# Tuning a minibinder against a Paenibacillus UPF0102 protein

A tryptophan was the landmark of this site, sitting near one end of a target helix that continued through leucines, alanines and acidic residues. The target was UPF0102 protein SAMN04487969_101395 from Paenibacillus (possibly just one domain of it), and the starting design was an 80-residue minibinder.

Target sequence: MTNRKQDQPDLPSSKRADKRKWTGKLGEAAAEAYLLDAGYSIVERNWRCRSGELDLIVCGEDKLVFVEVRTRRSGGRFGTAAESVDWRKQKQVAETAQVYLKLTRQLERSIRFDVIAITLEHDDAIRELKHIIAAF

Starting binder: MSEEERRRRVIVRFPGGEVAAPLRGPTQEDLSEVLRQLREMARRRKGASPGFVFRMLQRFFRELRRALEREERERRRRRR

Predicted structure:
């Protein structure tokens, strides 16, 4: 296999890191498409501050909804699915949302925290999308 | 990678338009543009069913993956 190492010295055109970034990007695009079709308006994408990042902020029925998007591929371990958003992540998202609300002067706004869990097939088809309303 | 390879695109045809992305593996900006184009198509369609953008995105992902796999197979043949 020495010629494959030389022919393929960690060939970057299909780097594993690029594939993981792509999986996340596909999941966020799918979540946004789902939310738009469900009647939400997109307010922010990938909003960041020192406290963390908010994947999607959407508006529906006068609520501001902070959506955490989790994406995996079929055949992976399922123990980290939608139901595995741990307490530390929940706290980080909630803290980051408070910073957003303060900066945008919306502290009295009705809010909600949702999770969208997406499973992709090997060919990038969406096998499953779960929208968990008021997930935390 | 040659300039021609960088210019290669996957084109997915829908009723009402086409959506394209680079075969080099789309960036986040590329996917945002795809989603923008799909939303535009949905806005123009009279009577678009619920889930139109979502379904078209699913088809786009599938076709993009198939095109990327074809490109990978072509690279392997050129090495033999």

The complexes were modeled and the binding outcomes predicted from them, so nothing here was measured.

At the start, the binder's second helix laid Leu31, Leu35 and Arg39 along that target helix. Its third helix added Val53, Phe54, Leu57, Phe61 and Leu64, while Arg62 and Arg65 reached the target loop around Asp123. Each mutant was built on, and compared with, the best design so far, called the incumbent.

## 1. Arginine 62 to alanine

With binder arginine 62 swapped to alanine, the mutant was predicted to bind about as strongly as the incumbent. The arginine, on the third helix, had formed a salt bridge with target Asp123, whereas alanine made no lasting contact. The bridge apparently contributed little, as is common for charge pairs that compete with water. The starting design stayed.

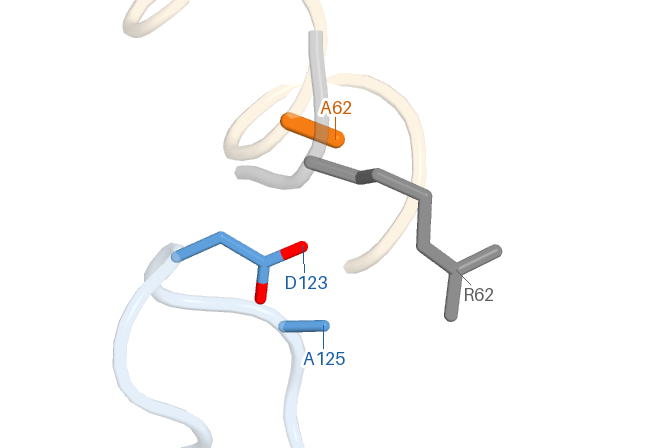
Binder arginine 62 to alanine, with the old side chain in gray, the new one in orange, and target Asp123 and Ala125 in blue. Each close-up shows one of several predicted models, with close polar atoms joined by dashes; the text goes by what most predictions agree on, which may be fewer bonds.

## 2. Leucine 35 to tyrosine

With leucine 35 to tyrosine installed, the design was modeled as an inferior binder. Leucine had rested against target Glu32 and Ala33, but the mutant could not be placed reliably on the target. A plausible reading is that a rigid phenol ring needed more room than the two helices left between them. Leucine was retained.

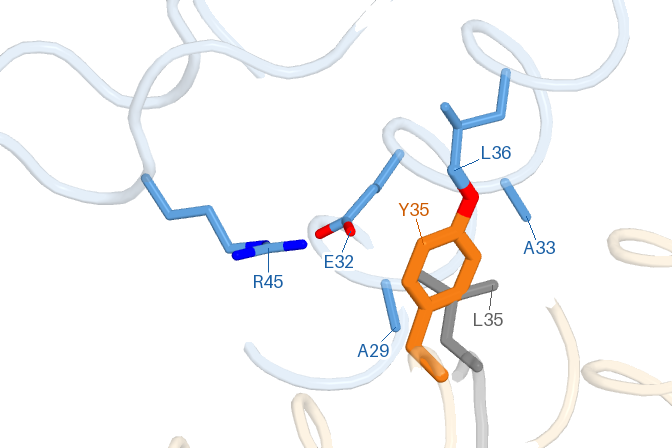
Binder leucine 35 to tyrosine, beside target Ala29, Glu32, Ala33, Leu36 and Arg45.

## 3. Arginine 65 to leucine

Given arginine 65 to leucine, the mutant was expected to roughly equal the incumbent. The arginine had hydrogen-bonded to the backbone of target His122 and touched Asp123 and Asp124, though it also sat near the like charge of target Arg73. Leucine instead met target Lys19 and Asp124.

The binder shifted, gaining contacts with target Lys15 and Trp22 while losing its backbone hydrogen bonds to Asp37 and its contact with Tyr34. Gains and losses may have cancelled, and the swap was not kept.

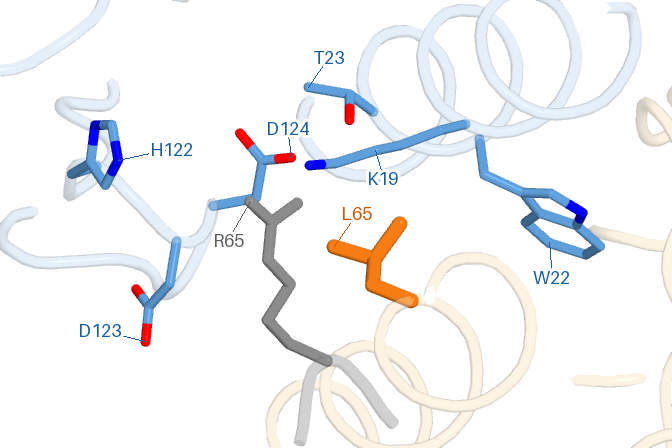
Binder arginine 65 to leucine, with target Lys19, Trp22, His122, Asp123 and Asp124.

## 4. Phenylalanine 54 to tyrosine, arginine 65 to histidine

The mutant combining phenylalanine 54 to tyrosine with arginine 65 to histidine was predicted to bind less strongly than the incumbent. Binder Phe54 had nestled among target Ala30, Tyr34, Ile126 and Leu129, and Arg65 had held the nearby loop. No dependable bound arrangement emerged afterward. A hydroxyl could be costly in that greasy patch, but neither swap was tested alone, so the cause stayed open. Both were dropped.

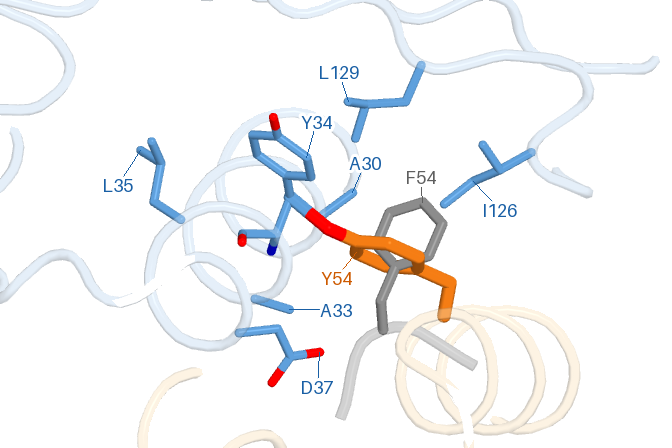
Binder phenylalanine 54 to tyrosine, among target Ala30, Tyr34, Asp37, Ile126 and Leu129.

## 5. Phenylalanine 52 to leucine

Swapping phenylalanine 52 to leucine gave a roughly equivalent binder in the prediction. Both side chains, early in the third helix, only grazed target Asp37. Elsewhere, binder Phe54 gained contact with target Ala33, and Arg65 lost its hydrogen bond to target His122. Trading one sizable hydrophobe for another at the rim seemed to matter little, and the incumbent stood.

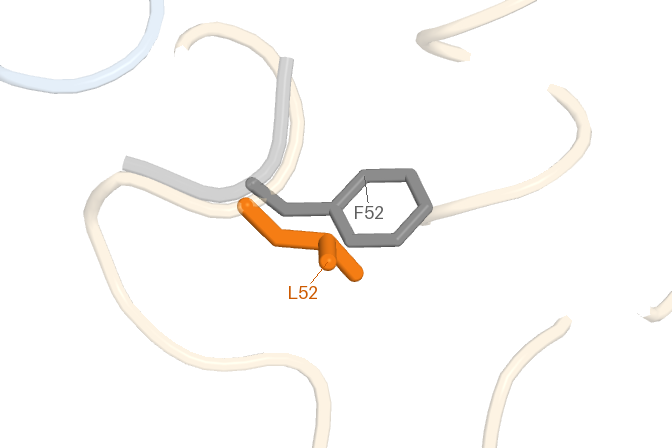
Binder phenylalanine 52 to leucine, with no target residue near enough to draw.

## 6. Leucine 35 to proline, leucine 57 to phenylalanine

Given leucine 35 to proline and leucine 57 to phenylalanine, expected binding was about level with the incumbent. Proline kept the contacts with target Glu32 and Ala33. Phenylalanine covered target Ala29 and Ala30, as leucine had, and also reached Leu26 and Ala33.

Binder Ser32 picked up target Arg45, but Gln58 lost its hydrogen bond to target Ile126 and Leu64 left target Trp22. Proline usually strains a helix, so a cost may have offset a benefit, or both swaps may have been neutral. Neither was carried forward.

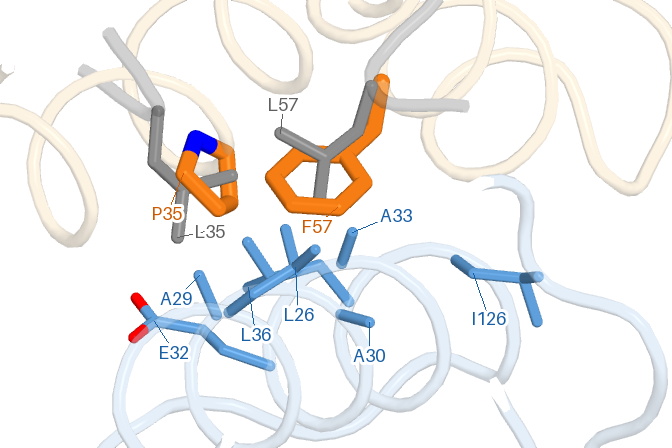
Binder leucine 35 to proline and leucine 57 to phenylalanine, against target Leu26, Ala29, Ala30, Glu32 and Ala33.

## 7. Phenylalanine 52 to alanine

The phenylalanine 52 to alanine mutant was predicted to bind far more strongly than the incumbent. Alanine, like the ring before it, merely brushed target Asp37. Binder Phe54 and Leu57 both gained contact with target Ala33, while Arg65 lost its hydrogen bond to target His122.

Leucine at position 52 had caused much the same changes, apart from the Leu57 contact, so the contacts hardly explained the size of the gain. Perhaps a small, helix-favoring residue let the third helix seat better than either bulky one did. This mutant became the incumbent.

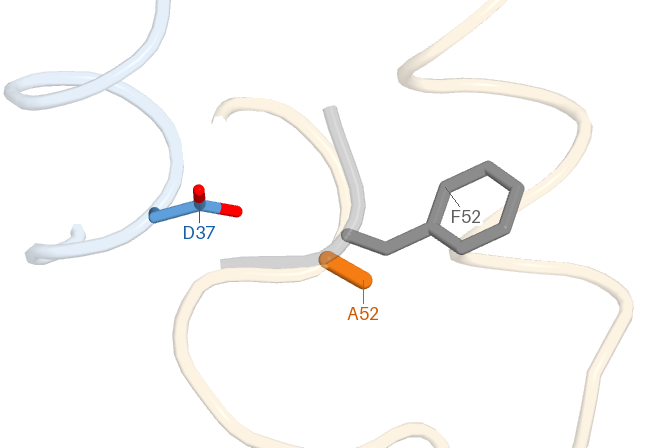
Binder phenylalanine 52 to alanine, next to target Asp37.

## 8. Leucine 35 to tyrosine, arginine 39 to alanine

With leucine 35 to tyrosine and arginine 39 to alanine installed, the design was computed to be a far inferior binder. In the incumbent, Leu35 lay over target Ala29, Glu32 and Ala33, and Arg39 leaned on target Leu36. The mutant's placement was too uncertain to read contacts from. Tyrosine had already hurt the starting design, making it the likelier culprit, although trimming the arginine may have added to the loss. Both were discarded.

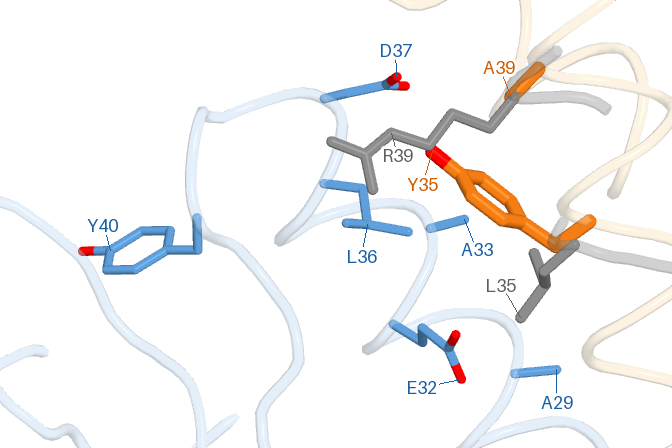
Binder leucine 35 to tyrosine and arginine 39 to alanine, with target Ala29, Glu32, Ala33 and Leu36.

## 9. Leucine 35 to tryptophan

Given leucine 35 to tryptophan, the mutant was expected to fall far short of the incumbent. Leucine's fit against target Ala29, Glu32 and Ala33 gave way to no trustworthy complex. Alanines let a partner helix approach closely, so an indole here probably wedged the helices apart. The incumbent was unchanged.

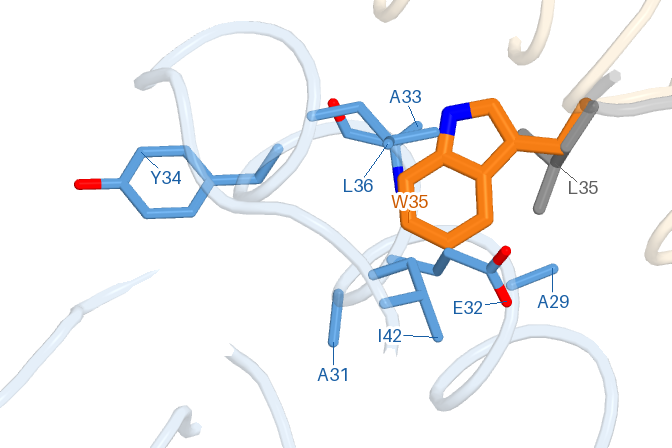
Binder leucine 35 to tryptophan, laid onto the earlier design's pose near target Ala29, Glu32, Ala33 and Leu36.

## 10. Leucine 57 to aspartate

For leucine 57 to aspartate, predicted binding was far weaker than the incumbent's. This third-helix leucine had covered target Ala29, Ala30 and Ala33, and the mutant found no convincing way to sit. Burying a carboxylate against methyl groups strips away its water without supplying a polar partner, which likely accounted for the loss. Leucine stayed.

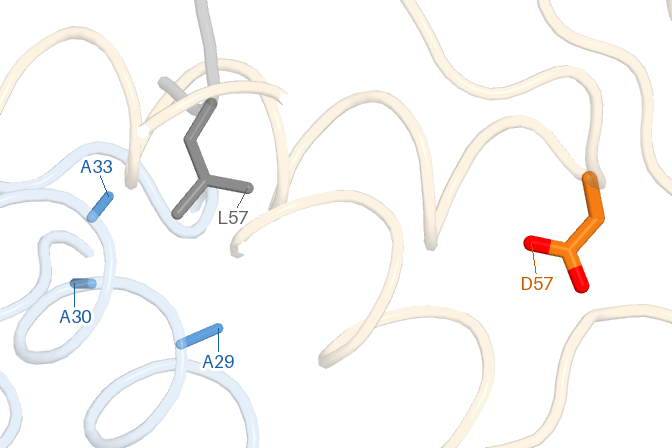
Binder leucine 57 to aspartate, laid onto the earlier design's pose over target Ala29, Ala30 and Ala33.

## 11. Leucine 35 to arginine, alanine 52 to glycine

Together, leucine 35 to arginine and alanine 52 to glycine made a much poorer binder in the model. Leucine had contacted target Ala29, Glu32 and Ala33, and alanine had skimmed Asp37, but the new residues could not be located with confidence. Arginine may have been too long and polar despite the nearby glutamate, and glycine may have loosened the third helix. The effects could not be separated, and neither swap was kept.

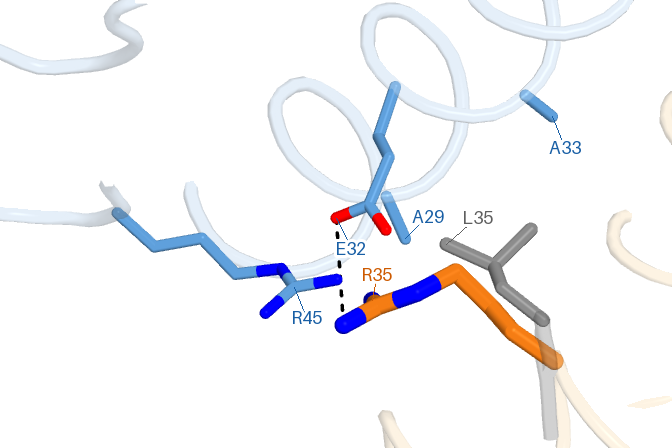
Binder leucine 35 to arginine, near target Ala29, Glu32, Ala33 and Arg45.

## 12. Glutamate 71 to valine

With glutamate 71 swapped to valine, the mutant was expected to fall short of the incumbent. Neither residue, late in the third helix, touched the target consistently. Binder Arg62 and Arg65 even gained contacts with target Ala125 and Asp124, respectively, so the interface did not explain the result. Valine's lower helix propensity was one possible cause. Glutamate was retained.

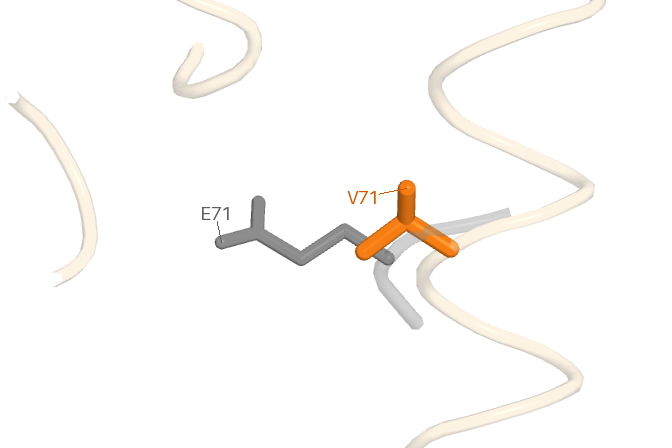
Binder glutamate 71 to valine, with no target residue within drawing range.

## 13. Valine 53 to glutamate, leucine 64 to phenylalanine

The mutant carrying valine 53 to glutamate and leucine 64 to phenylalanine was predicted to bind far less strongly than the incumbent. Valine had sat against target Ala33 and Asp37, with a backbone hydrogen bond to the latter. The binder now lay differently, with Glu53 near the like charge of target Glu32, while Phe64 met target Trp22 as leucine had.

Adding an acid beside an acidic stretch was the more obvious suspect, though it was never isolated. Both swaps were dropped.

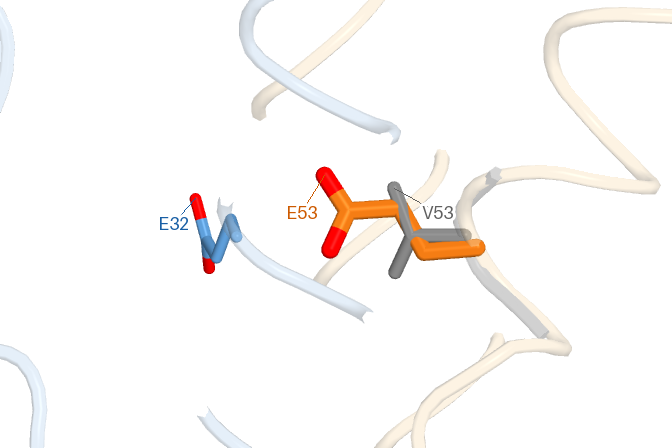
Binder valine 53 to glutamate near target Glu32, with the old binder laid onto the new pose.

## 14. Glutamine 58 to phenylalanine

With glutamine 58 to phenylalanine installed, the design was modeled as a far inferior binder. Glutamine had rested on target Ile126, and the mutant had no well-defined docking position. A ring beside an isoleucine sounds attractive, but there may have been room only for a slimmer, more flexible side chain. The incumbent held.

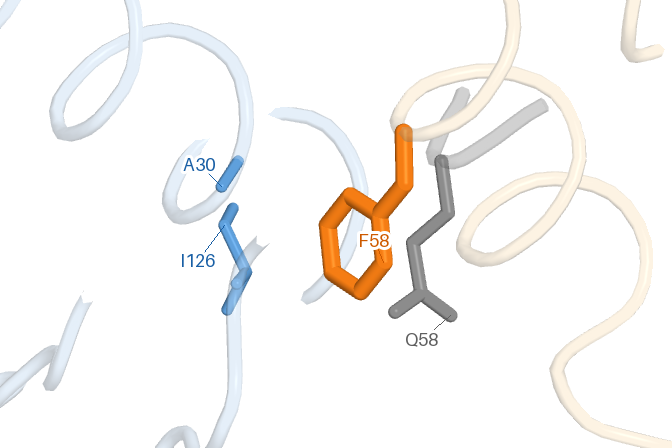
Binder glutamine 58 to phenylalanine, beside target Ala30 and Ile126.

## 15. Phenylalanine 61 to methionine

Given phenylalanine 61 to methionine, the mutant was expected to trail the incumbent by a wide margin. Both side chains touched target Leu26 and Ile126. Binder Phe54 lost target Ala33, Leu68 gained target Trp22, and Arg65 met target Asp124 while nearing the like charge of Arg73.

Those mixed changes did not clearly explain so large a drop. A flat, rigid ring may simply have filled the space better than a flexible chain. Phenylalanine stayed.

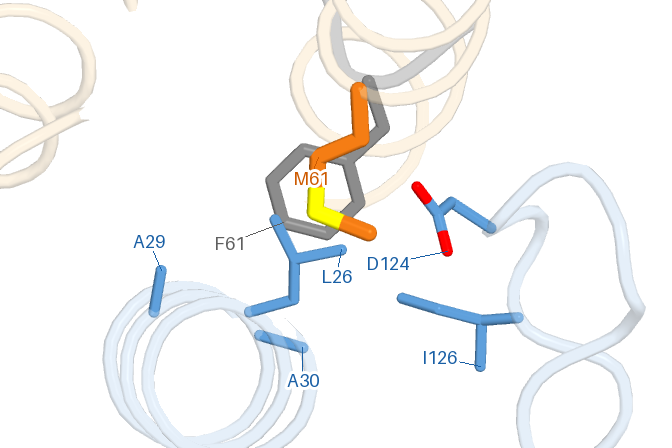
Binder phenylalanine 61 to methionine, with target Leu26, Ala29, Ala30, Asp124 and Ile126.

## 16. Leucine 35 to valine

For leucine 35 to valine, predicted binding was far stronger than the incumbent's. Valine kept the same target partners, Ala29, Glu32 and Ala33. Along the second helix, binder Gln28 gained contact with target Lys25 and Ser32 formed a hydrogen bond to target Glu32, although on the third helix Phe54 lost target Ala33.

The shorter side chain probably let the second helix settle closer. That would also fit the poor showing of larger residues and the tolerance of compact proline in its double mutant. Val35 joined Ala52 in the new incumbent.

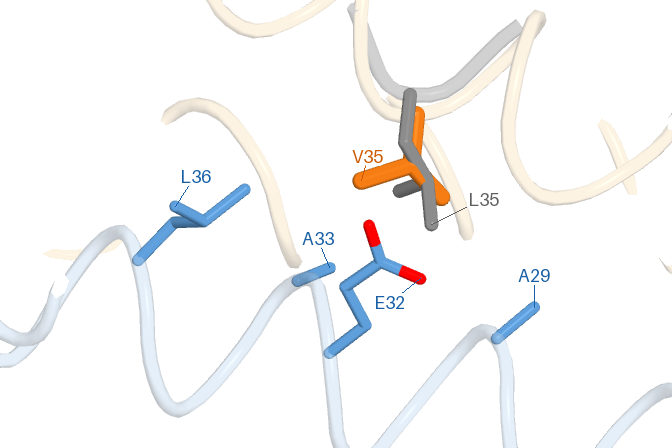
Binder leucine 35 to valine, against target Ala29, Glu32, Ala33 and Leu36.

## 17. Arginine 39 to histidine, leucine 68 to glutamine

With arginine 39 to histidine and leucine 68 to glutamine installed, the design was computed to be a superior binder. Histidine leaned on target Leu36 as arginine had, and position 68 made no persistent contact before or after, so the contacts offered no explanation. A more compact residue at 39 or a polar one at 68 might have helped, but neither could be credited alone. Both went into the incumbent.

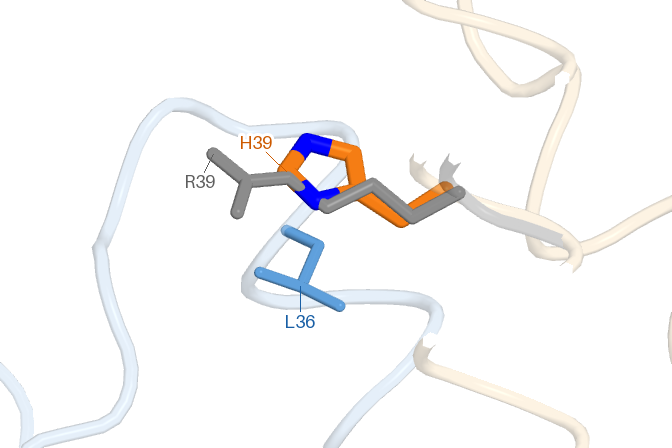
Binder arginine 39 to histidine, beside target Leu36.

## 18. Valine 35 to phenylalanine

Given valine 35 to phenylalanine, the mutant was expected to fall far below the incumbent. Valine had fitted against target Ala29, Glu32 and Ala33, whereas the mutant yielded no reliable complex. Because phenylalanine is entirely nonpolar, this pointed to bulk as the main problem at position 35. Valine was retained.

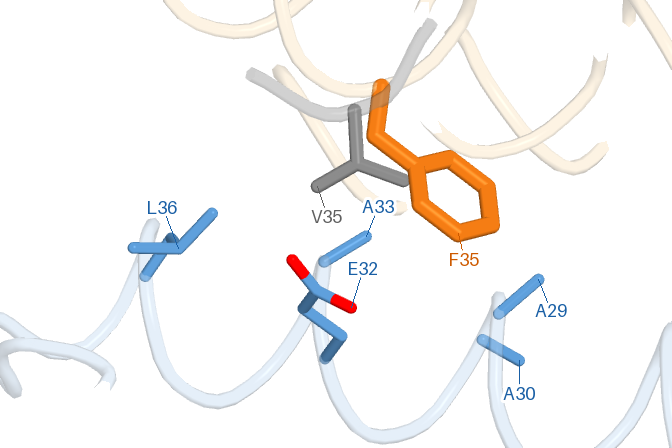
Binder valine 35 to phenylalanine, with target Ala29, Ala30, Glu32, Ala33 and Leu36.

## The resulting design

The best design was mutant 17, which carried leucine 35 to valine, arginine 39 to histidine, phenylalanine 52 to alanine and leucine 68 to glutamine. It was predicted to bind far better than the start, with a confidently modeled interface.

Final binder: MSEEERRRRVIVRFPGGEVAAPLRGPTQEDLSEVVRQLHEMARRRKGASPGAVFRMLQRFFRELRRAQEREERERRRRRR

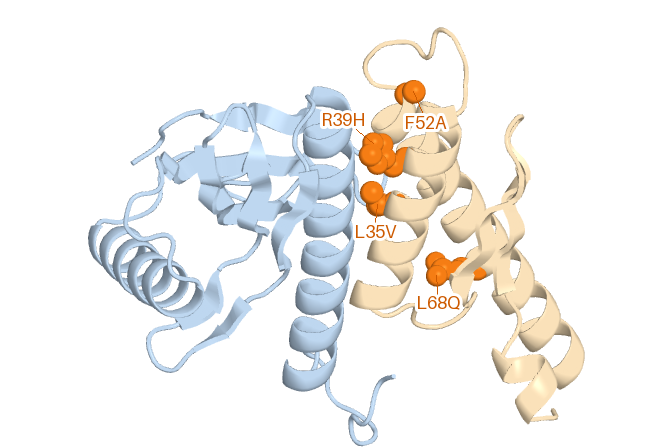
The whole final complex, with the target in pale blue, the binder in pale orange, and side chains that differ from the start as orange spheres.

## What this target wants from a binder

The predictions favored a close, nonpolar fit over target Ala29, Ala30 and Ala33. That meant a compact valine at binder position 35 and a hydrophobe at 57, flanked by Val53. Binder Phe54 occupied the patch by target Tyr34, Ile126 and Leu129, and phenylalanine was strongly preferred to methionine at 61, against target Leu26 and Ile126. Binder Pro26, Leu31 and Leu64 surrounded target Trp22, though the value of those contacts was never isolated.

At the rim, the models favored alanine at binder position 52 over larger hydrophobes, and His39 and Gln68 as a pair. In the final complex, the backbone of binder residues 52 to 54 hydrogen-bonded to target Asp37, and Ser32 bonded to target Glu32 and Arg45. The salt bridge from binder Arg62 appeared dispensable.

The predictions argued against aromatic bulk at binder positions 35 and 58, an acid at 57, and valine at 71. With less certainty, because they came in double mutants, they also disfavored arginine at 35, glycine at 52, glutamate at 53 and tyrosine at 54.